# An antibody Fv against a helix-turn-helix protein from Nitrospirillum amazonense

Target sequence: MIVSPRQIRAARGLLGWTRTELADRAVLSVTTVADIERNDVNPRASTLSAVILTLEKAGIEFLRADASGKGEGVRLTRHDL

Starting Fv, numbered sequentially along each chain: VH: QVQLVQSGAEVKKPGSSVKVSCKASGGSSSNYAFSWVRQAPGQGLEWMGWINTVTGMANYAQKFQGRVIITADESSNTAYMELNSLKSEDTAVYYCAKRGPLPVDEDDDFKHMIGDIWGQGTMVTVSS VL: DIVLTQTPLSLPVSLGDQASISCRSSQSHQDSDGSSELHWYLQKPGQSPKLLIYKVSQRASGVPDRFSGSGSGTDFTLKISRVEAEDLGVYFCSQSNFPPTVTFGAGTKLELK

All structures and changes in binding described here are predicted, not measured.

## Step 1: heavy T55D and light D31S

Once heavy T55D and light D31S are in the sequence, predicted affinity is far lower than for the starting design, our initial reference. Heavy T55 in CDR-H2 rests against target L53 and T54, while light D31 has no stable contact. Charge beside a leucine may be costly, but the variant cannot be placed reliably and neither mutation is isolated.

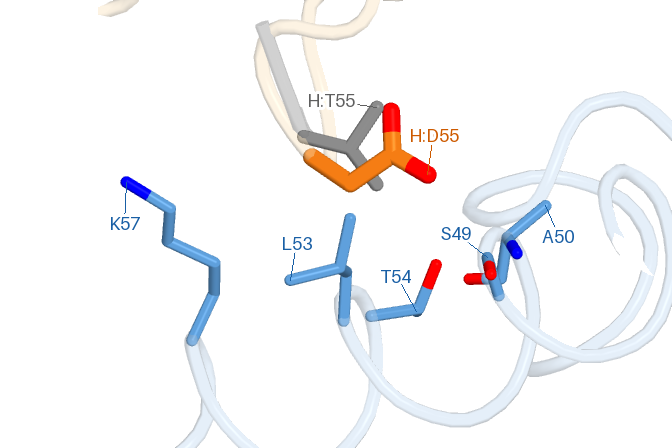
Heavy T55D overlaid on the reference pose near target L53 and T54, with the old side chain gray, the new one orange and the target blue. Only one of the repeated predictions is pictured each time, with dashes for its possible hydrogen bonds; the description keeps to bonds found in a majority of the models.

## Step 2: light H29L

Predicted affinity following light H29L turns out much lower. This CDR-L1 histidine has no lasting hold on the target, yet the leucine variant finds no dependable binding position. The contacts do not explain the loss.

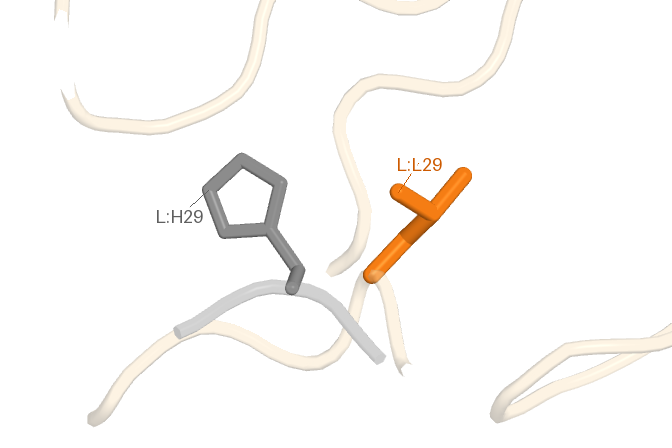
Light H29L overlaid on the reference pose, with no target residue close enough to draw.

## Step 3: heavy E106S and light F98E

The heavy E106S and light F98E changes seem to hurt predicted binding badly. Heavy E106 in CDR-H3 forms a backbone hydrogen bond with target V30, and light F98 in CDR-L3 lies against target R44. Serine removes a like charge near target D24 and glutamate could pair with the arginine, but no trustworthy complex emerges to show either benefit.

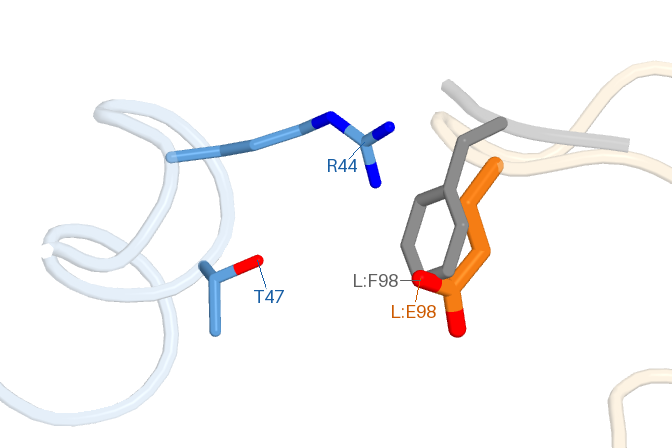
Light F98E overlaid on the reference pose beside target R44 and T47.

## Step 4: heavy V54F and heavy K111Y

With heavy V54F and K111Y in place, the binder is predicted to outperform the reference. In CDR-H2, valine touches only target R25, whereas phenylalanine reaches W17, R25, T54 and K57. An aromatic ring suits the tryptophan and the long arginine and lysine side chains.

In CDR-H3, heavy Y111 gives up the lysine's salt bridge to target D24 and forms no stable replacement. The pose shifts, releasing heavy E106's hydrogen bond to target V30 and heavy D107's hold on target T31. The ring at heavy 54 is a plausible source of the gain, though it is not tested alone. Both mutations enter the reference.

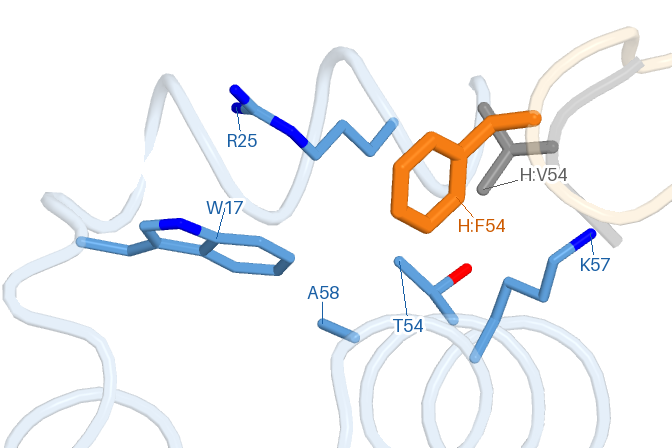
Heavy V54F among target W17, R25, T54, K57 and A58.

## Step 5: heavy F54L and heavy E106M

The variant with heavy F54L and E106M likely binds far more loosely than the reference, according to the prediction. Leucine removes the ring lying against target W17, R25, T54 and K57, and methionine replaces a glutamate that now only grazes target T20 and V30. The resulting pose is too uncertain to apportion the loss.

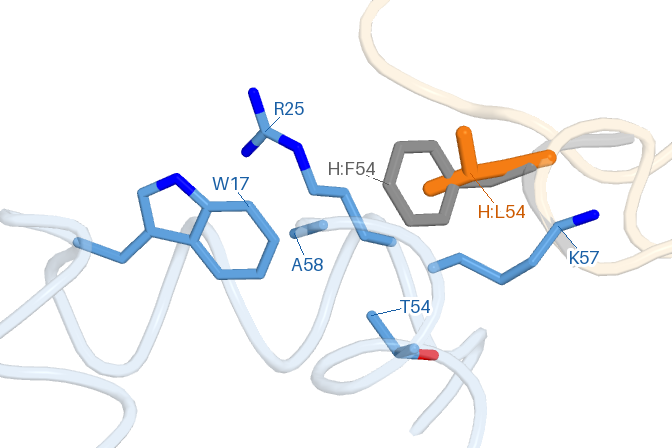
Heavy F54L beside target W17, R25, T54 and K57.

## Step 6: heavy Y111S

Once heavy Y111S is in the sequence, predicted affinity is about unchanged. The tyrosine has no stable contact, serine just brushes target L28 and S29, and heavy H112 leaves target V27. The ring at heavy 111 appears dispensable, though the reference keeps it.

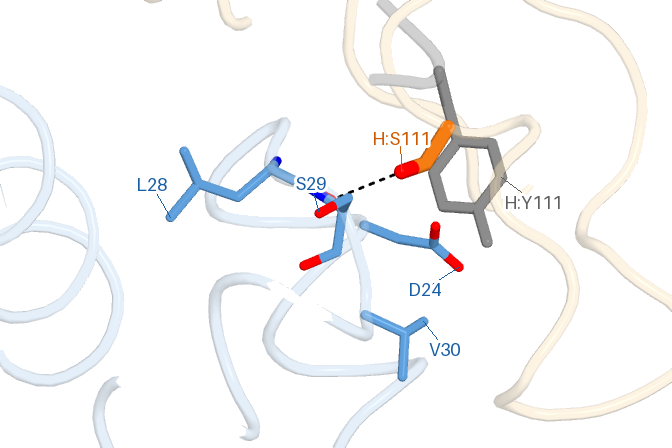
Heavy Y111S near target D24, L28, S29 and V30.

## Step 7: heavy G115M

Computed affinity following heavy G115M turns out higher. Neither residue at this CDR-H3 position holds the target, but the pose shifts. Heavy S30 meets target D24, and hydrogen bonds return between the backbones of heavy E106 and target V30, and between heavy D107 and target T31. Replacing a flexible glycine may steady the loop in a useful shape. The mutation joins the reference.

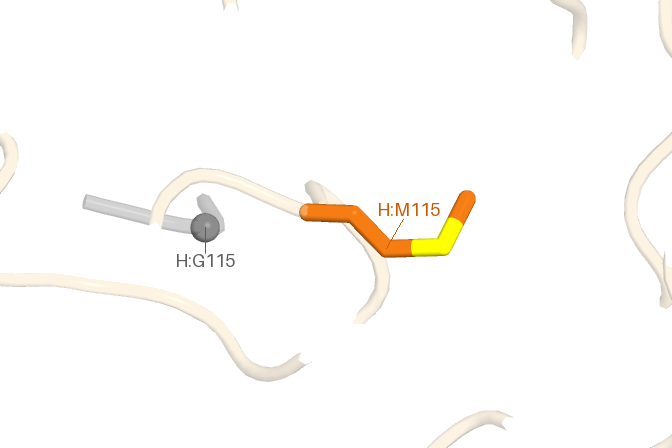
Heavy G115M, with no target residue close enough to draw.

## Step 8: heavy N52V and heavy D109Y

The heavy N52V and D109Y changes seem to hurt greatly in the model. Valine keeps the asparagine's contact with target V27 but cannot hydrogen-bond to the R25 backbone. Heavy D109 bonds to target S29 and T32, whereas tyrosine only skims L28 and S29. Heavy E106 also loses target V30. New contacts from heavy F54 and M57 to target A58 and A50 apparently cannot replace these polar links.

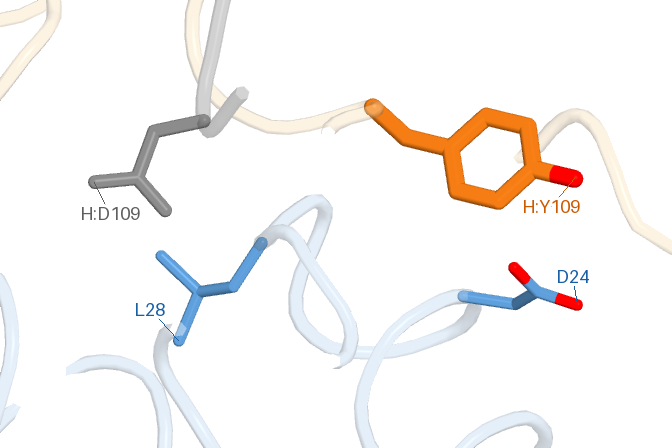
Heavy D109Y near target D24 and L28, with the old binder overlaid on the new pose.

## Step 9: light F98H

With light F98H in place, the binder roughly matches the reference in predicted affinity. Histidine lies against target R44 as phenylalanine does, suggesting that either flat ring serves. The reference retains phenylalanine.

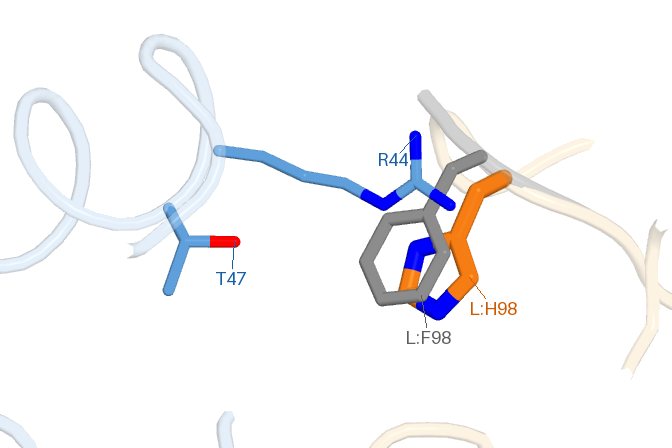
Light F98H beside target R44 and T47.

## Step 10: heavy Y32D and heavy E106D

Heavy Y32D with E106D is predicted to bind far more loosely than the reference. The CDR-H1 tyrosine covers target D24 and R25, while aspartate hardly reaches R25. Heavy D106 keeps its charge but loses the backbone bonds to target V30 and T31, and heavy D107 and D109 shed hydrogen bonds too. A new salt bridge from heavy R99 to target D24 seems poor compensation for a loosened CDR-H3.

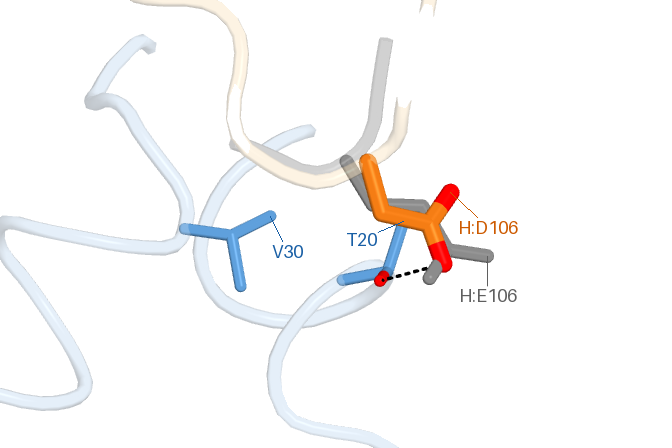
Heavy E106D near target T20 and V30, with the old binder overlaid on the new pose.

## Step 11: heavy Y32R and heavy M57L

Once heavy Y32R and M57L are in the sequence, expected affinity is lower. Arginine forms a salt bridge with target D24 but brings positive charge against R25, so a neutral ring may suit this mixed pair better. Leucine preserves methionine's contact with target L53. Heavy S30 and E106 lose their packing against target D24 and V30, respectively.

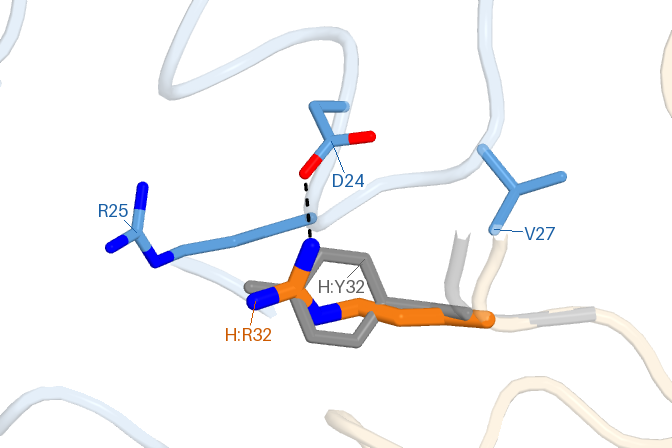
Heavy Y32R beside target D24, R25 and V27.

## Step 12: heavy Y32K and light F98E

Predicted affinity following heavy Y32K and light F98E turns out lower. Lysine keeps the tyrosine's contact with target R25 but loses D24. Glutamate stays against target R44 and adds a hydrogen bond to S46, without forming a salt bridge. Heavy E106 loses its backbone bonds to target V30 and T31, which may outweigh that addition.

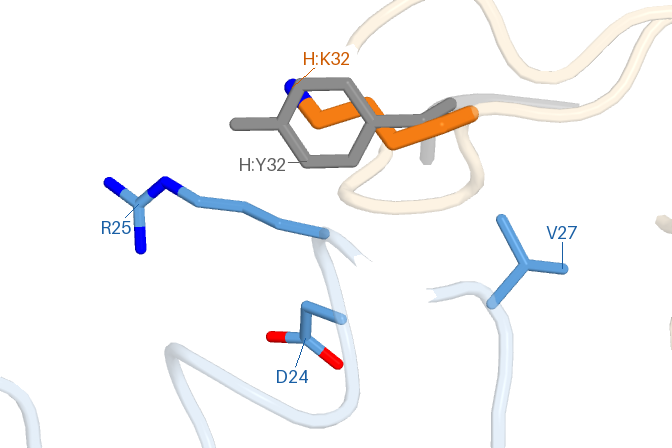
Heavy Y32K beside target D24, R25 and V27.

## Step 13: heavy S30N and heavy D108E

The heavy S30N and D108E changes seem to hurt modelled binding. Asparagine makes less contact with target D24 than serine does, and heavy 108 stays marginal, glancing off target S29 and now T31. The cost may lie nearby: heavy E106 loses its bond to target V30, and heavy D109 loses its S29 backbone bond and its packing against T32.

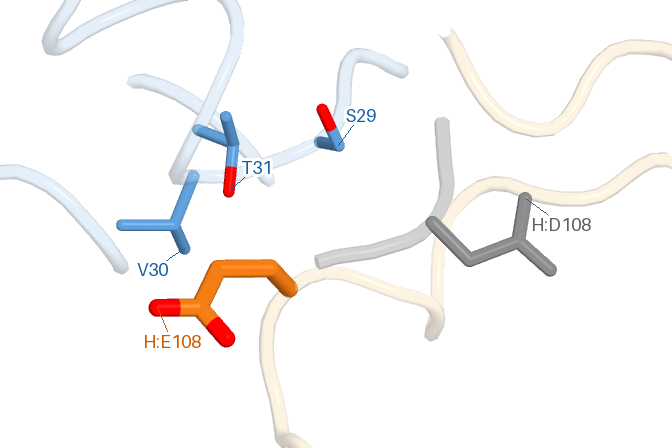
Heavy D108E near target S29, V30 and T31, with the old binder overlaid on the new pose.

## Step 14: heavy F54W

With heavy F54W in place, the binder is predicted to be about level with the reference. Tryptophan keeps the contacts with target W17, R25, T54 and K57, reaches A58 and hydrogen-bonds to the T54 backbone. The site accepts a larger ring without clearly rewarding it, and phenylalanine stays.

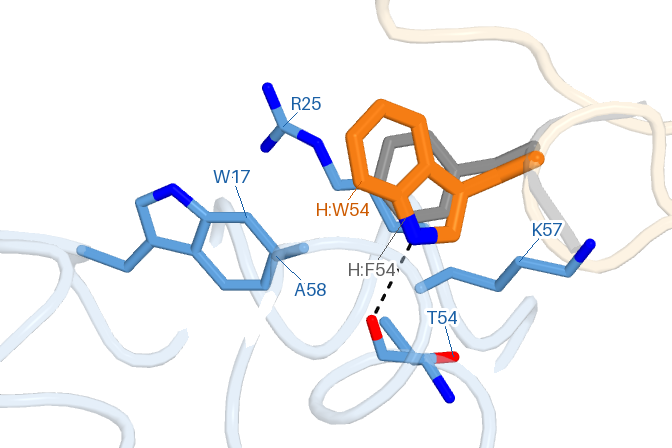
Heavy F54W among target W17, R25, T54, K57 and A58.

## Step 15: heavy N52W and heavy F54T

For heavy N52W with F54T, the prediction is much looser binding than the reference. The pair removes both the asparagine that bonds to target R25's backbone and the ring beside W17 and K57. Tryptophan may also be too bulky next to target V27, but no credible pose is available to check.

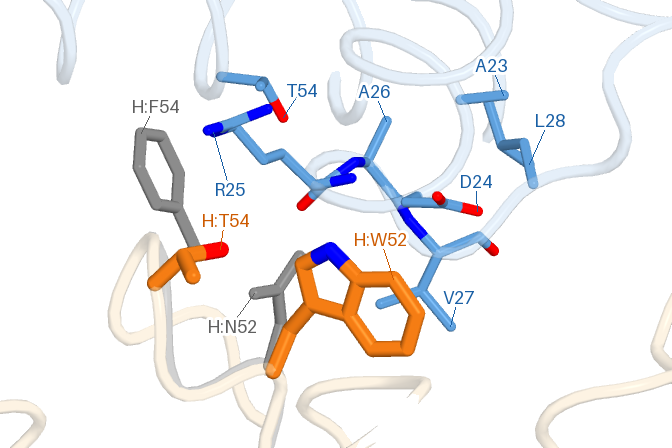
Heavy N52W and F54T overlaid on the reference pose near target R25, V27 and T54.

## Step 16: heavy T55Q and heavy H112F

Once heavy T55Q and H112F are in the sequence, computed affinity is far lower. Glutamine trades threonine's packing on the target L53 and T54 surface for hydrogen bonds to T54 and the A50 backbone. Phenylalanine extends histidine's contact from target V27 to L28, and heavy S30 bonds to target D24. However, heavy M57, E106 and D107 lose contacts with target L53, V30 and T31, respectively. Uncovering the leucine and loosening CDR-H3 plausibly cost more than the additions supply.

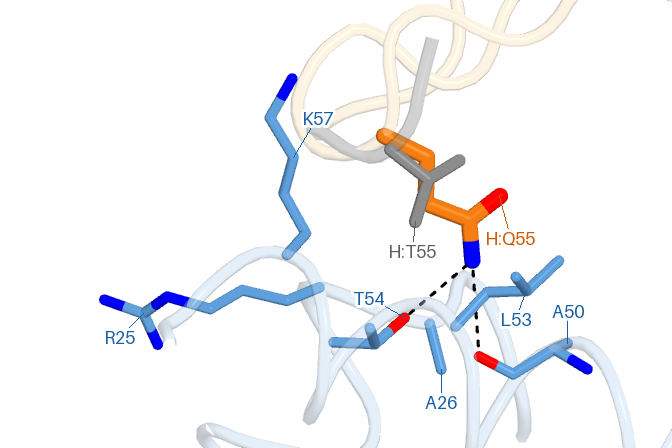
Heavy T55Q near target A50, L53, T54 and K57.

## Step 17: light P99V

Expected affinity following light P99V turns out lower. This CDR-L3 proline scarcely meets target S46, and valine scarcely meets R44. Yet heavy S30 leaves target D24, and heavy E106 loses packing against target V30 and its backbone pairing with T31. Proline's rigidity may help position the neighboring loops.

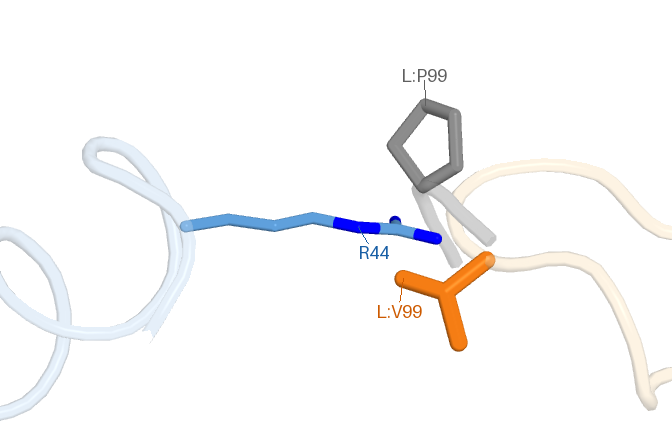
Light P99V near target R44, with the old binder overlaid on the new pose.

## Step 18: light D33N

The light D33N change seems to do little to predicted binding. The CDR-L1 aspartate forms a salt bridge with target R44, while asparagine makes no stable contact. That bridge apparently contributes little, and the reference is unchanged.

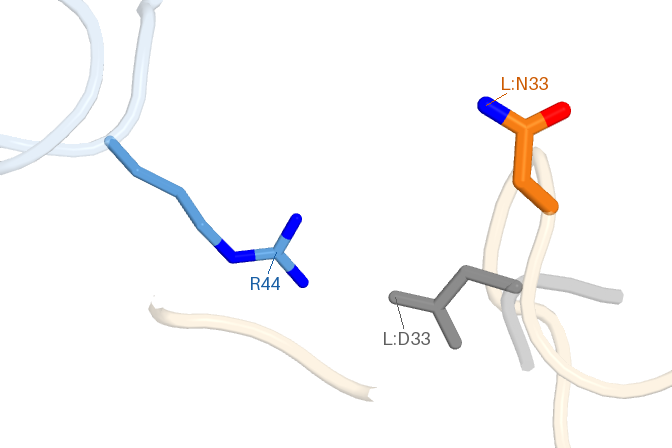
Light D33N near target R44.

## The resulting design

The best design is the reference from step 7, carrying heavy V54F, K111Y and G115M. It has a confidently modelled interface and is predicted to bind far better than the start.

Final sequence: VH: QVQLVQSGAEVKKPGSSVKVSCKASGGSSSNYAFSWVRQAPGQGLEWMGWINTFTGMANYAQKFQGRVIITADESSNTAYMELNSLKSEDTAVYYCAKRGPLPVDEDDDFYHMIMDIWGQGTMVTVSS VL: DIVLTQTPLSLPVSLGDQASISCRSSQSHQDSDGSSELHWYLQKPGQSPKLLIYKVSQRASGVPDRFSGSGSGTDFTLKISRVEAEDLGVYFCSQSNFPPTVTFGAGTKLELK

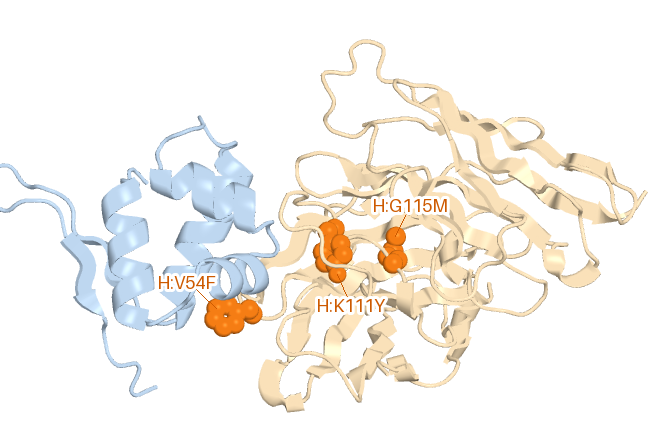
The final complex, with the target pale blue, the binder pale orange and side chains that differ from the start as orange spheres.

## What the predictions favor

The heavy chain carries most of the interface. The predictions favor an aromatic residue at heavy 54, phenylalanine or tryptophan, against target W17, R25, T54 and K57. Around it, they support keeping heavy N52 for the target R25 backbone, heavy T55 and M57 over target L53, and heavy W50 and H112 against target V27. Target D24 and R25 appear best served by small heavy S30 and neutral, aromatic heavy Y32. Much of this evidence comes from paired mutations, so individual preferences are inferred.

Target S29 through T32 calls for hydrogen bonds, supplied by the heavy E106 backbone and by heavy D107 and D109. Methionine is favored over glycine at heavy 115, probably because it supports this loop. Heavy 111 accepts tyrosine or serine. At target R44, light 98 accepts phenylalanine or histidine, and the light D33 salt bridge looks optional.

The predictions argue against charge at heavy 32, against trading existing packing for new polar contacts, and against anything that loosens CDR-H3 from the target. They also favor keeping light H29 and P99: although neither has a firm contact, the replacement tried at each lowers predicted affinity.